User: The target is the DCD domain of soybean DCD domain-containing protein NRP-A.

Target sequence: ETIGGYIFVCNNDTMAENLQRQLFGLPPRYRDSVRTITPGLPIFLYNYSTHQLHGIFEAASFGGSNIDPTAWEDKKCPGESRFPAQVQVITRKVCEPLEEDSFRPILHHYDGPKFRLELSVPEALSLLDIFAN

Starting nanobody, numbered sequentially: EVQLVESGGGVVQPGRSLRLSCAASGFTLINYVMHWVRQAPGKGLEWIGNIFDPDFISYNPSLKSLVTISRDDSTNTLYLQMNSLRAEDTAIYYCARGGLFSSGKIDYLSSWGKGTLVTVSS

Predicted starting complex, target first:
Amino acid sequence: ETIGGYIFVCNNDTMAENLQRQLFGLPPRYRDSVRTITPGLPIFLYNYSTHQLHGIFEAASFGGSNIDPTAWEDKKCPGESRFPAQVQVITRKVCEPLEEDSFRPILHHYDGPKFRLELSVPEALSLLDIFAN
Amino acid sequence: EVQLVESGGGVVQPGRSLRLSCAASGFTLINYVMHWVRQAPGKGLEWIGNIFDPDFISYNPSLKSLVTISRDDSTNTLYLQMNSLRAEDTAIYYCARGGLFSSGKIDYLSSWGKGTLVTVSS
């Protein structure tokens, strides 16, 4: 099934590195999901510390594993990233970050036993609309 | 069957520390965002924080300096460390399973334990 966008996660300690490297990463369990990302896909960045969603980015690569294994390198496991499910990004448009209450309603009704970071086409279009206002 | 069992509550003197545990069965903790919530006598539910990953932990700003959330993946157990306990920390403490975008919105939490009572006697 075609996805319409993807949300990556950071915190106050890692956000600068995400933006400086133009590379977003997620924990190992998201490898398969991130591999569905294709160039041009809308990408958003959620800051876990501030609960704000940043955008608008887009994929500059396919999603993959350890695109840059030195990014967020695990000191206990040299050569391994703590966030190996990765995608290169570019900024499509610098927007004001969204507060959680403004975007959570369009992400309502996540089915299944866990939340998902993949966005359907309608969800992605709705997020893009919110950012435009 | 999804089951969450809190333990470690009891009576404790002000200024002391206490670690609560939440043993999970029927699912793997690391695949979910896990939350701690408490309810003081006669009060509503108060979100304490959640954990998505050891690098991604979020706290209620008013409690951030007093609590630490962690988990042990090998035992499928969630922890809440509480320090410098005060009388107002007397509450039933719950763990719950939920999503990333809940921001302290308890209505989005799906599976709850029965809670463990902490009484801080002053």

Reply: All structures and changes in binding described here are computational predictions, not experimental observations.

User: What happens with Phe52Glu and Ile57Phe in the binder's CDR2?

Reply: Computed binding goes down sharply. In the parent sequence, Phe52 lies among the target's Pro27, Tyr30, Tyr48 and Phe115, while Ile57 only grazes target Tyr48. The mutant cannot be placed reliably. A charge probably suits that aromatic patch poorly, though the two mutations are not separated.

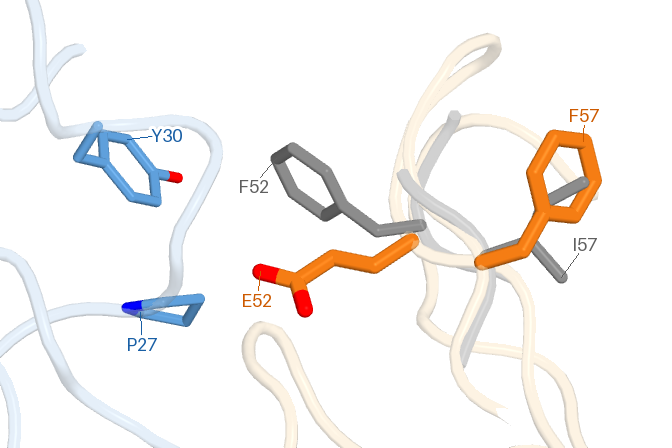
Phe52Glu and Ile57Phe near target Pro27 and Tyr30, with the parent overlaid on the new pose, old side chains gray, new ones orange and target residues blue. The close-ups each come from a single predicted structure, whose polar contacts are dashed; the text goes by what most predictions agree on, which may be fewer bonds.

User: What about Ile51Met in CDR2 with Gly98Trp and Phe101Leu in CDR3?

Reply: The predicted effect is strongly negative, and no dependable pose emerges. Binder Ile51 and Gly98 hardly meet the target, but Phe101 reaches its Ile7, Tyr46, Phe103, Arg104 and Leu107. Leucine may underfill this largely hydrophobic site, or tryptophan may crowd the loop.

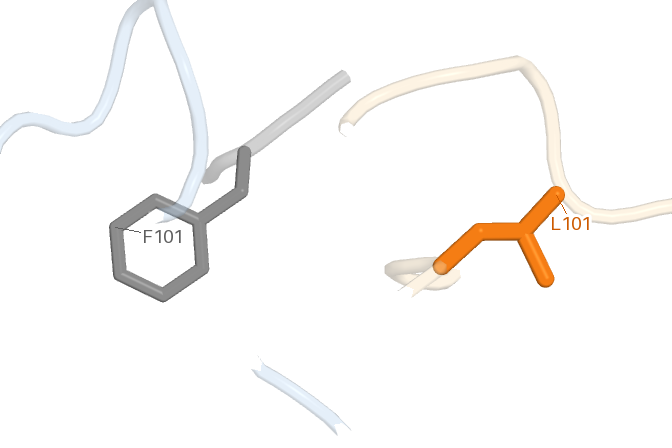
Phe101Leu, with the parent overlaid on the new pose.

User: And Tyr32Trp in CDR1 with Gly98Ala and Leu100Val in CDR3?

Reply: The modelled interaction gets much weaker. Originally, Tyr32 rests against target Pro113, Gly98 brushes target Phe115, and Leu100 sits against target Tyr46, Tyr48 and Phe115. The new contacts are uncertain, and any of these changes in size could spoil the fit.

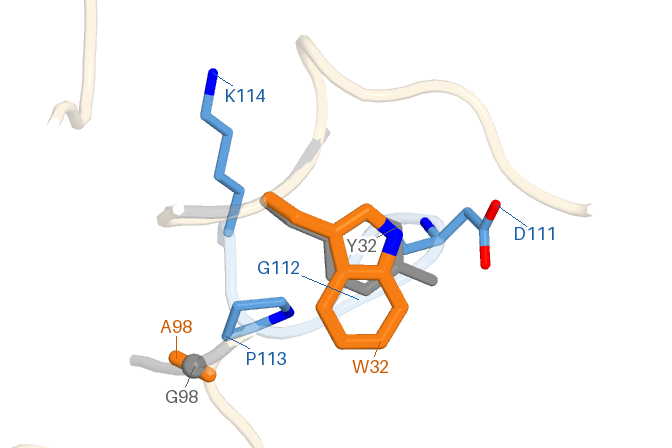
Overlay of Tyr32Trp and Gly98Ala near target Asp111, Gly112, Pro113 and Lys114.

User: How does Ile57Ser with Phe101His fare?

Reply: This pair is predicted to be very damaging, leaving the binder's position unresolved. Since Ile57 makes so little contact, the likelier cause is histidine, which keeps a ring but is smaller and more polar than the phenylalanine beside target Ile7 and Leu107.

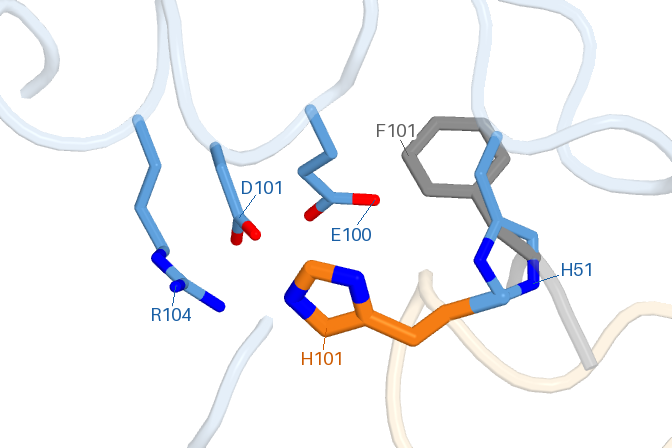
Overlay of Phe101His near target His51, Glu100, Asp101 and Arg104.

User: What do Ser58Asn in CDR2 and Ser103Arg and Tyr108Gly in CDR3 do?

Reply: Computed binding stays about level, so the parent sequence is kept. Asn58 trades serine's hydrogen bond to target His51 for one to the backbone of target Tyr48. Arg103 forms a salt bridge with target Asp101 but approaches the target's positive Arg104, which Gly108 no longer contacts as tyrosine did. These gains and losses may cancel.

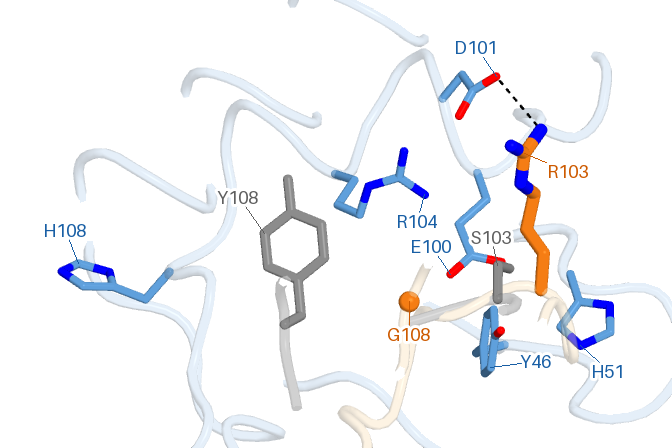
Ser103Arg and Tyr108Gly with target His51, Glu100, Asp101 and Arg104.

User: What about Ser58Met alone?

Reply: Computed binding goes up, and this design becomes the parent sequence. Methionine gives up the hydrogen bond to target His51 but lies along the target's Tyr48, Ser49 and His51, so broader contact plausibly repays the loss. Elsewhere, binder Asn31 and Tyr32 engage target Lys114, and binder Lys105 no longer sits near the like charge of target Arg104.

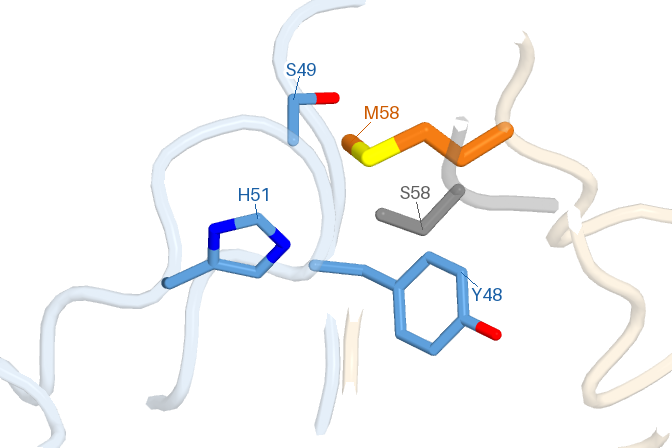
Ser58Met with target Tyr48, Ser49 and His51.

User: What follows from Phe52Leu, Phe56Leu and Tyr108Asp?

Reply: The modelled interaction gets far weaker, with no trustworthy placement. Three binder rings disappear together: Phe52 from beside target Tyr30 and Tyr48, Phe56 in CDR2 from beside target Val9 and Phe83, and Tyr108 from beside target Arg104. Lost surface is a plausible cause, but no single mutation can be blamed.

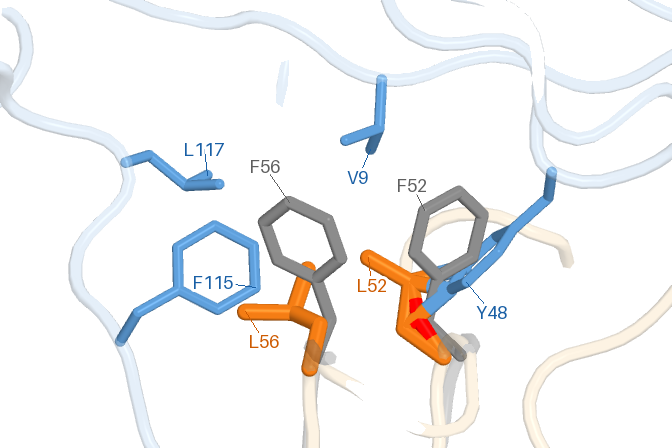
Overlay of Phe56Leu and Phe52Leu near target Val9, Tyr48, Phe115 and Leu117.

User: And Ser102Val in CDR3?

Reply: The predicted effect is strongly negative. Ser102 only skims target Glu100 and Tyr110, and the mutant's pose is uncertain, so contacts do not explain this. A branched, nonpolar side chain might disturb the loop next to binder Phe101.

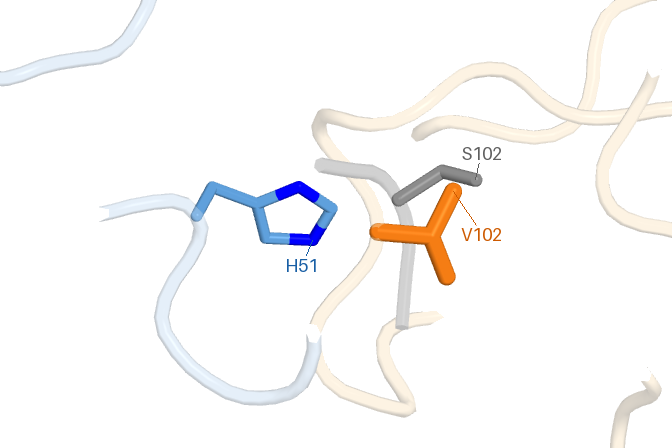
Overlay of Ser102Val near target His51.

User: What does Phe56Val do?

Reply: Computed binding drops steeply. Phe56 spans the target's Val9, Cys10, Asn11, Tyr48 and Phe83, and with valine no convincing complex emerges. Valine is hydrophobic too, but it may be too short, or branch too near the backbone, to cover this patch.

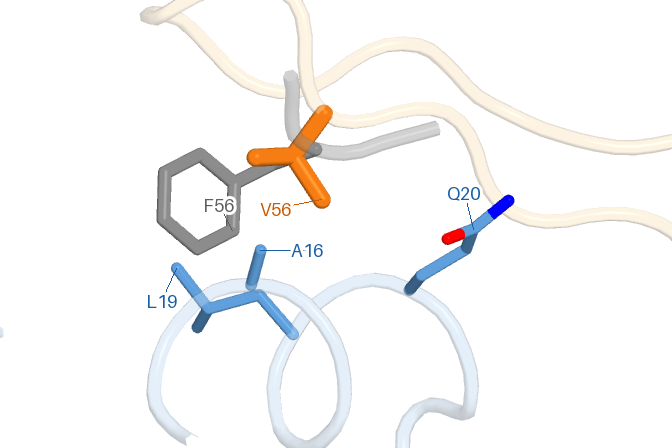
Phe56Val near target Ala16, Leu19 and Gln20, with the parent overlaid on the new pose.

User: How about Phe52Leu, Ser102Thr and Ser103Gly?

Reply: The combination is predicted to be highly damaging, and its contacts cannot be assigned. Leucine removes the ring that meets target Val9, Tyr30, Tyr48 and Phe115. In CDR3, threonine adds a branch, as valine did, and glycine removes a side chain touching target His51. Each could contribute.

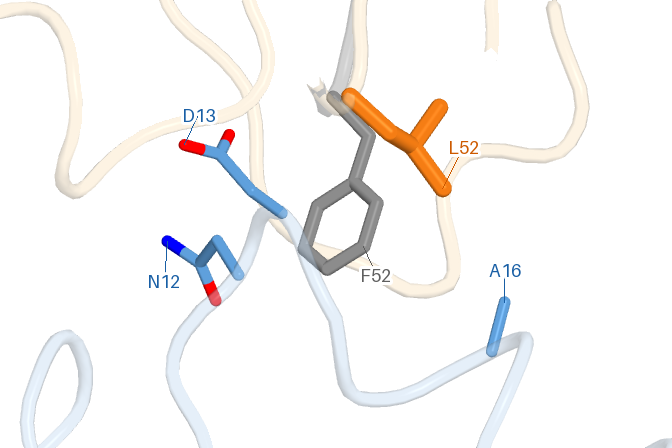
Phe52Leu near target Asn12, Asp13 and Ala16, with the parent overlaid on the new pose.

User: What happens with Tyr108Trp?

Reply: It is predicted to be tolerated, with no clear gain, so the parent sequence stays. Tryptophan keeps tyrosine's contact with target Arg104 but loses its hydrogen bond to target Asp101. The CDR3 backbone gains hydrogen bonds to target Asp111 while CDR1 loses contacts with target Lys114, apparently an even exchange.

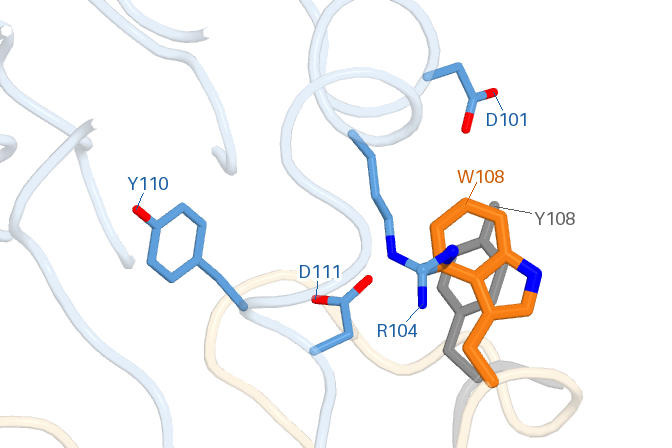
Tyr108Trp with target Asp101, Arg104, Tyr110 and Asp111.

User: And Phe101Asp?

Reply: The modelled interaction gets much weaker, and the binder has no well-defined position. Phe101 nestles among target Tyr46, Phe103, Leu107 and Tyr110, and also touches the target's Glu100 and Arg104. Aspartate probably leaves this site underfilled while bringing a charge into mostly nonpolar surroundings.

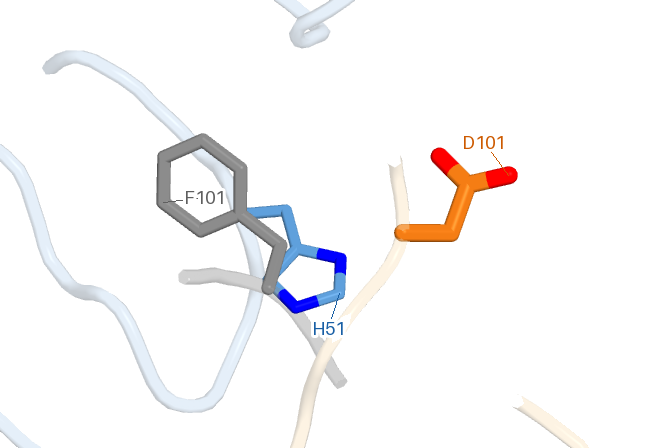
Overlay of Phe101Asp near target His51.

User: What is the effect of Phe52Ile?

Reply: Computed binding goes down a long way. The mutant's contacts are unreliable, but this single mutation suggests that hydrophobicity alone is insufficient. The target's Tyr30, Tyr48 and Phe115 seem to favor a broad, flat ring over a branched chain.

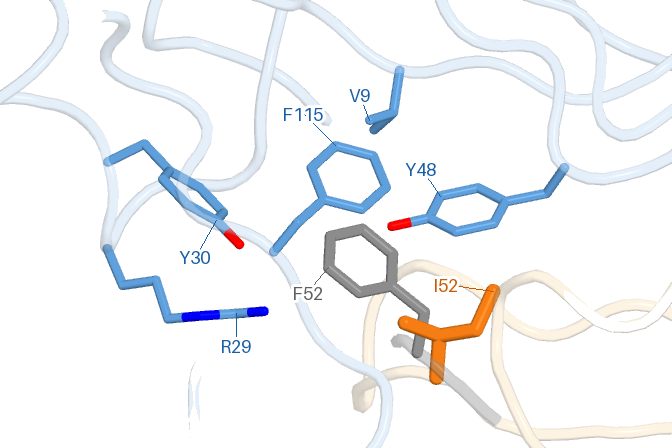
Phe52Ile with target Val9, Arg29, Tyr30, Tyr48 and Phe115.

User: What about Leu100Val by itself?

Reply: It is predicted to be severely damaging, with no settled binding geometry. Leu100 reaches the rings of target Tyr46, Tyr48 and Phe115, and valine, one carbon smaller, probably falls short. This mutation could also account for the earlier loss in the design that included it.

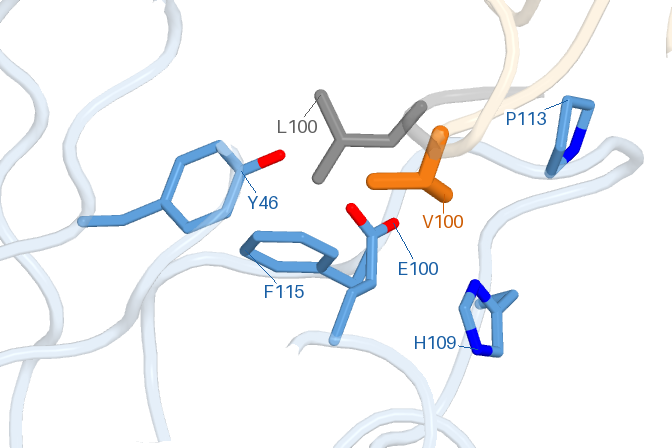
Overlay of Leu100Val near target Tyr46, Glu100, His109, Pro113 and Phe115.

User: How do Phe56Leu and Met58Asn fare together?

Reply: The modelled interaction gets stronger, and both mutations enter the parent sequence. Leu56 keeps contact with target Cys10, Asn11 and Phe83, exchanges target Val9 for Thr14, and hydrogen-bonds through its backbone to target Tyr48. Leucine seems to offer reach that valine lacks. Asn58 loses methionine's contact with target His51 but adds hydrogen bonds to the target's Ser49 and Tyr48 backbone, polar groups that suit an amide. The credit belongs to the pair, since neither is tested alone.

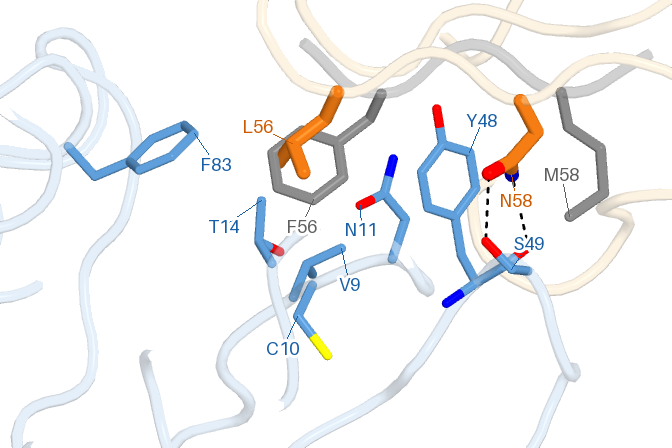
Phe56Leu and Met58Asn with target Cys10, Asn11, Thr14, Tyr48, Ser49 and Phe83.

User: What about Asn31Asp in CDR1 with Phe52Leu and Ile57Thr?

Reply: The predicted effect is large and negative. Leu52 touches target Tyr48 and Phe115 but loses the ring's contacts with target Val9, Pro27 and Tyr30. Thr57 lacks isoleucine's backbone hydrogen bond to target Asn11. Asp31 lies against target Lys114, without asparagine's hydrogen bond to target Arg29. The causes are mixed, although the result matches every other replacement of Phe52.

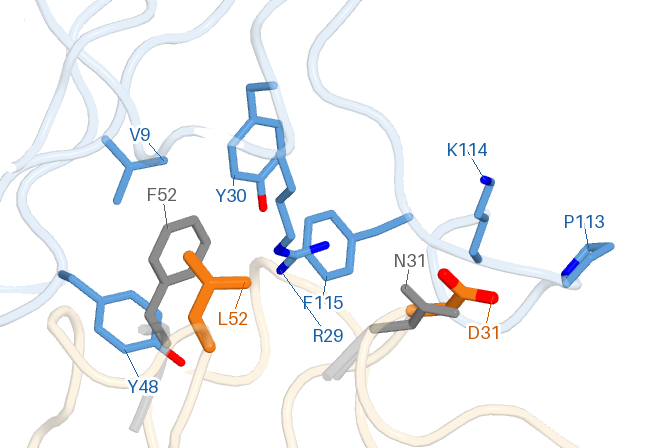
Phe52Leu and Asn31Asp with target Val9, Arg29, Tyr30, Tyr48, Lys114 and Phe115.

User: And Ile30Ser and Asn31Asp in CDR1 with Gly99Tyr in CDR3?

Reply: These are predicted to be advantageous, and all three are carried forward. Ser30 keeps the backbone hydrogen bond to target Arg29 while shedding isoleucine's packing there. Asp31 now forms a salt bridge with that arginine, where asparagine made a hydrogen bond, and touches target Pro113. Tyr99 leans against target Tyr110, which glycine scarcely reached. Charge pairing and added aromatic contact may both help, but their shares are unknown.

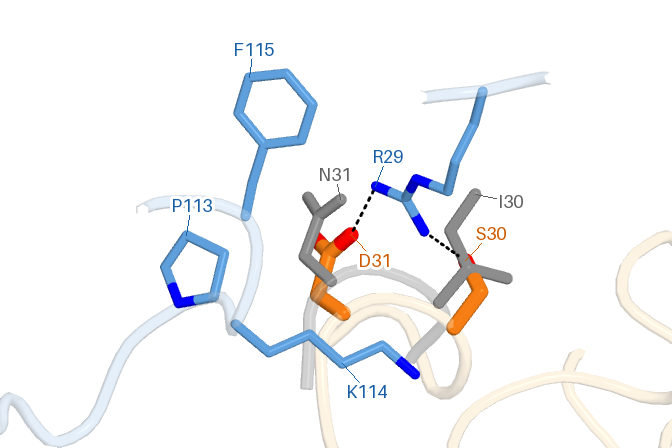
Asn31Asp and Ile30Ser with target Arg29, Pro113, Lys114 and Phe115.

User: Which design comes out best overall?

Reply: The one carrying Ile30Ser, Asn31Asp, Phe56Leu, Ser58Asn and Gly99Tyr relative to the start. Its computed binding is far above the starting design's, and its interface is confidently modelled.

Its sequence: EVQLVESGGGVVQPGRSLRLSCAASGFTLSDYVMHWVRQAPGKGLEWIGNIFDPDLINYNPSLKSLVTISRDDSTNTLYLQMNSLRAEDTAIYYCARGYLFSSGKIDYLSSWGKGTLVTVSS

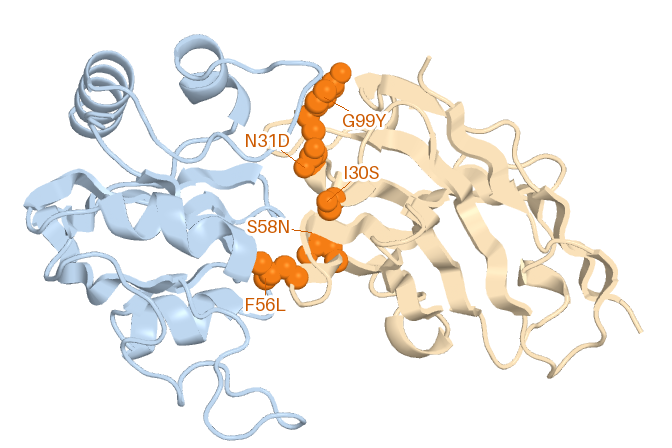
The final complex, with the target pale blue, the binder pale orange and side chains that differ from the start as orange spheres.

User: What does this target want from a binder?

Reply: The predictions favor a hydrophobic core of three binder residues. Phe52 supplies a ring against target Val9, Tyr30 and Tyr48. Leu100 supplies enough length to reach target Tyr46 and Tyr48. Phe101 fills the site lined by target Ile7, Tyr46, Phe103 and Leu107.

Around that core, they favor leucine at binder position 56, against target Phe83, paired with a hydrogen-bonding asparagine at 58; methionine at 58 also improves on serine. A small Ser30, an acidic Asp31 facing target Arg29 and an aromatic Tyr99 against target Tyr110 are favored as a set. Binder position 108 accepts tyrosine or tryptophan.

They disfavor replacing the binder's Phe52 or Phe101 with charged, polar or aliphatic residues, and placing valine at 56, 100 or 102. Even a conservative mutation, or one at a residue with little target contact, can cost much of the predicted binding.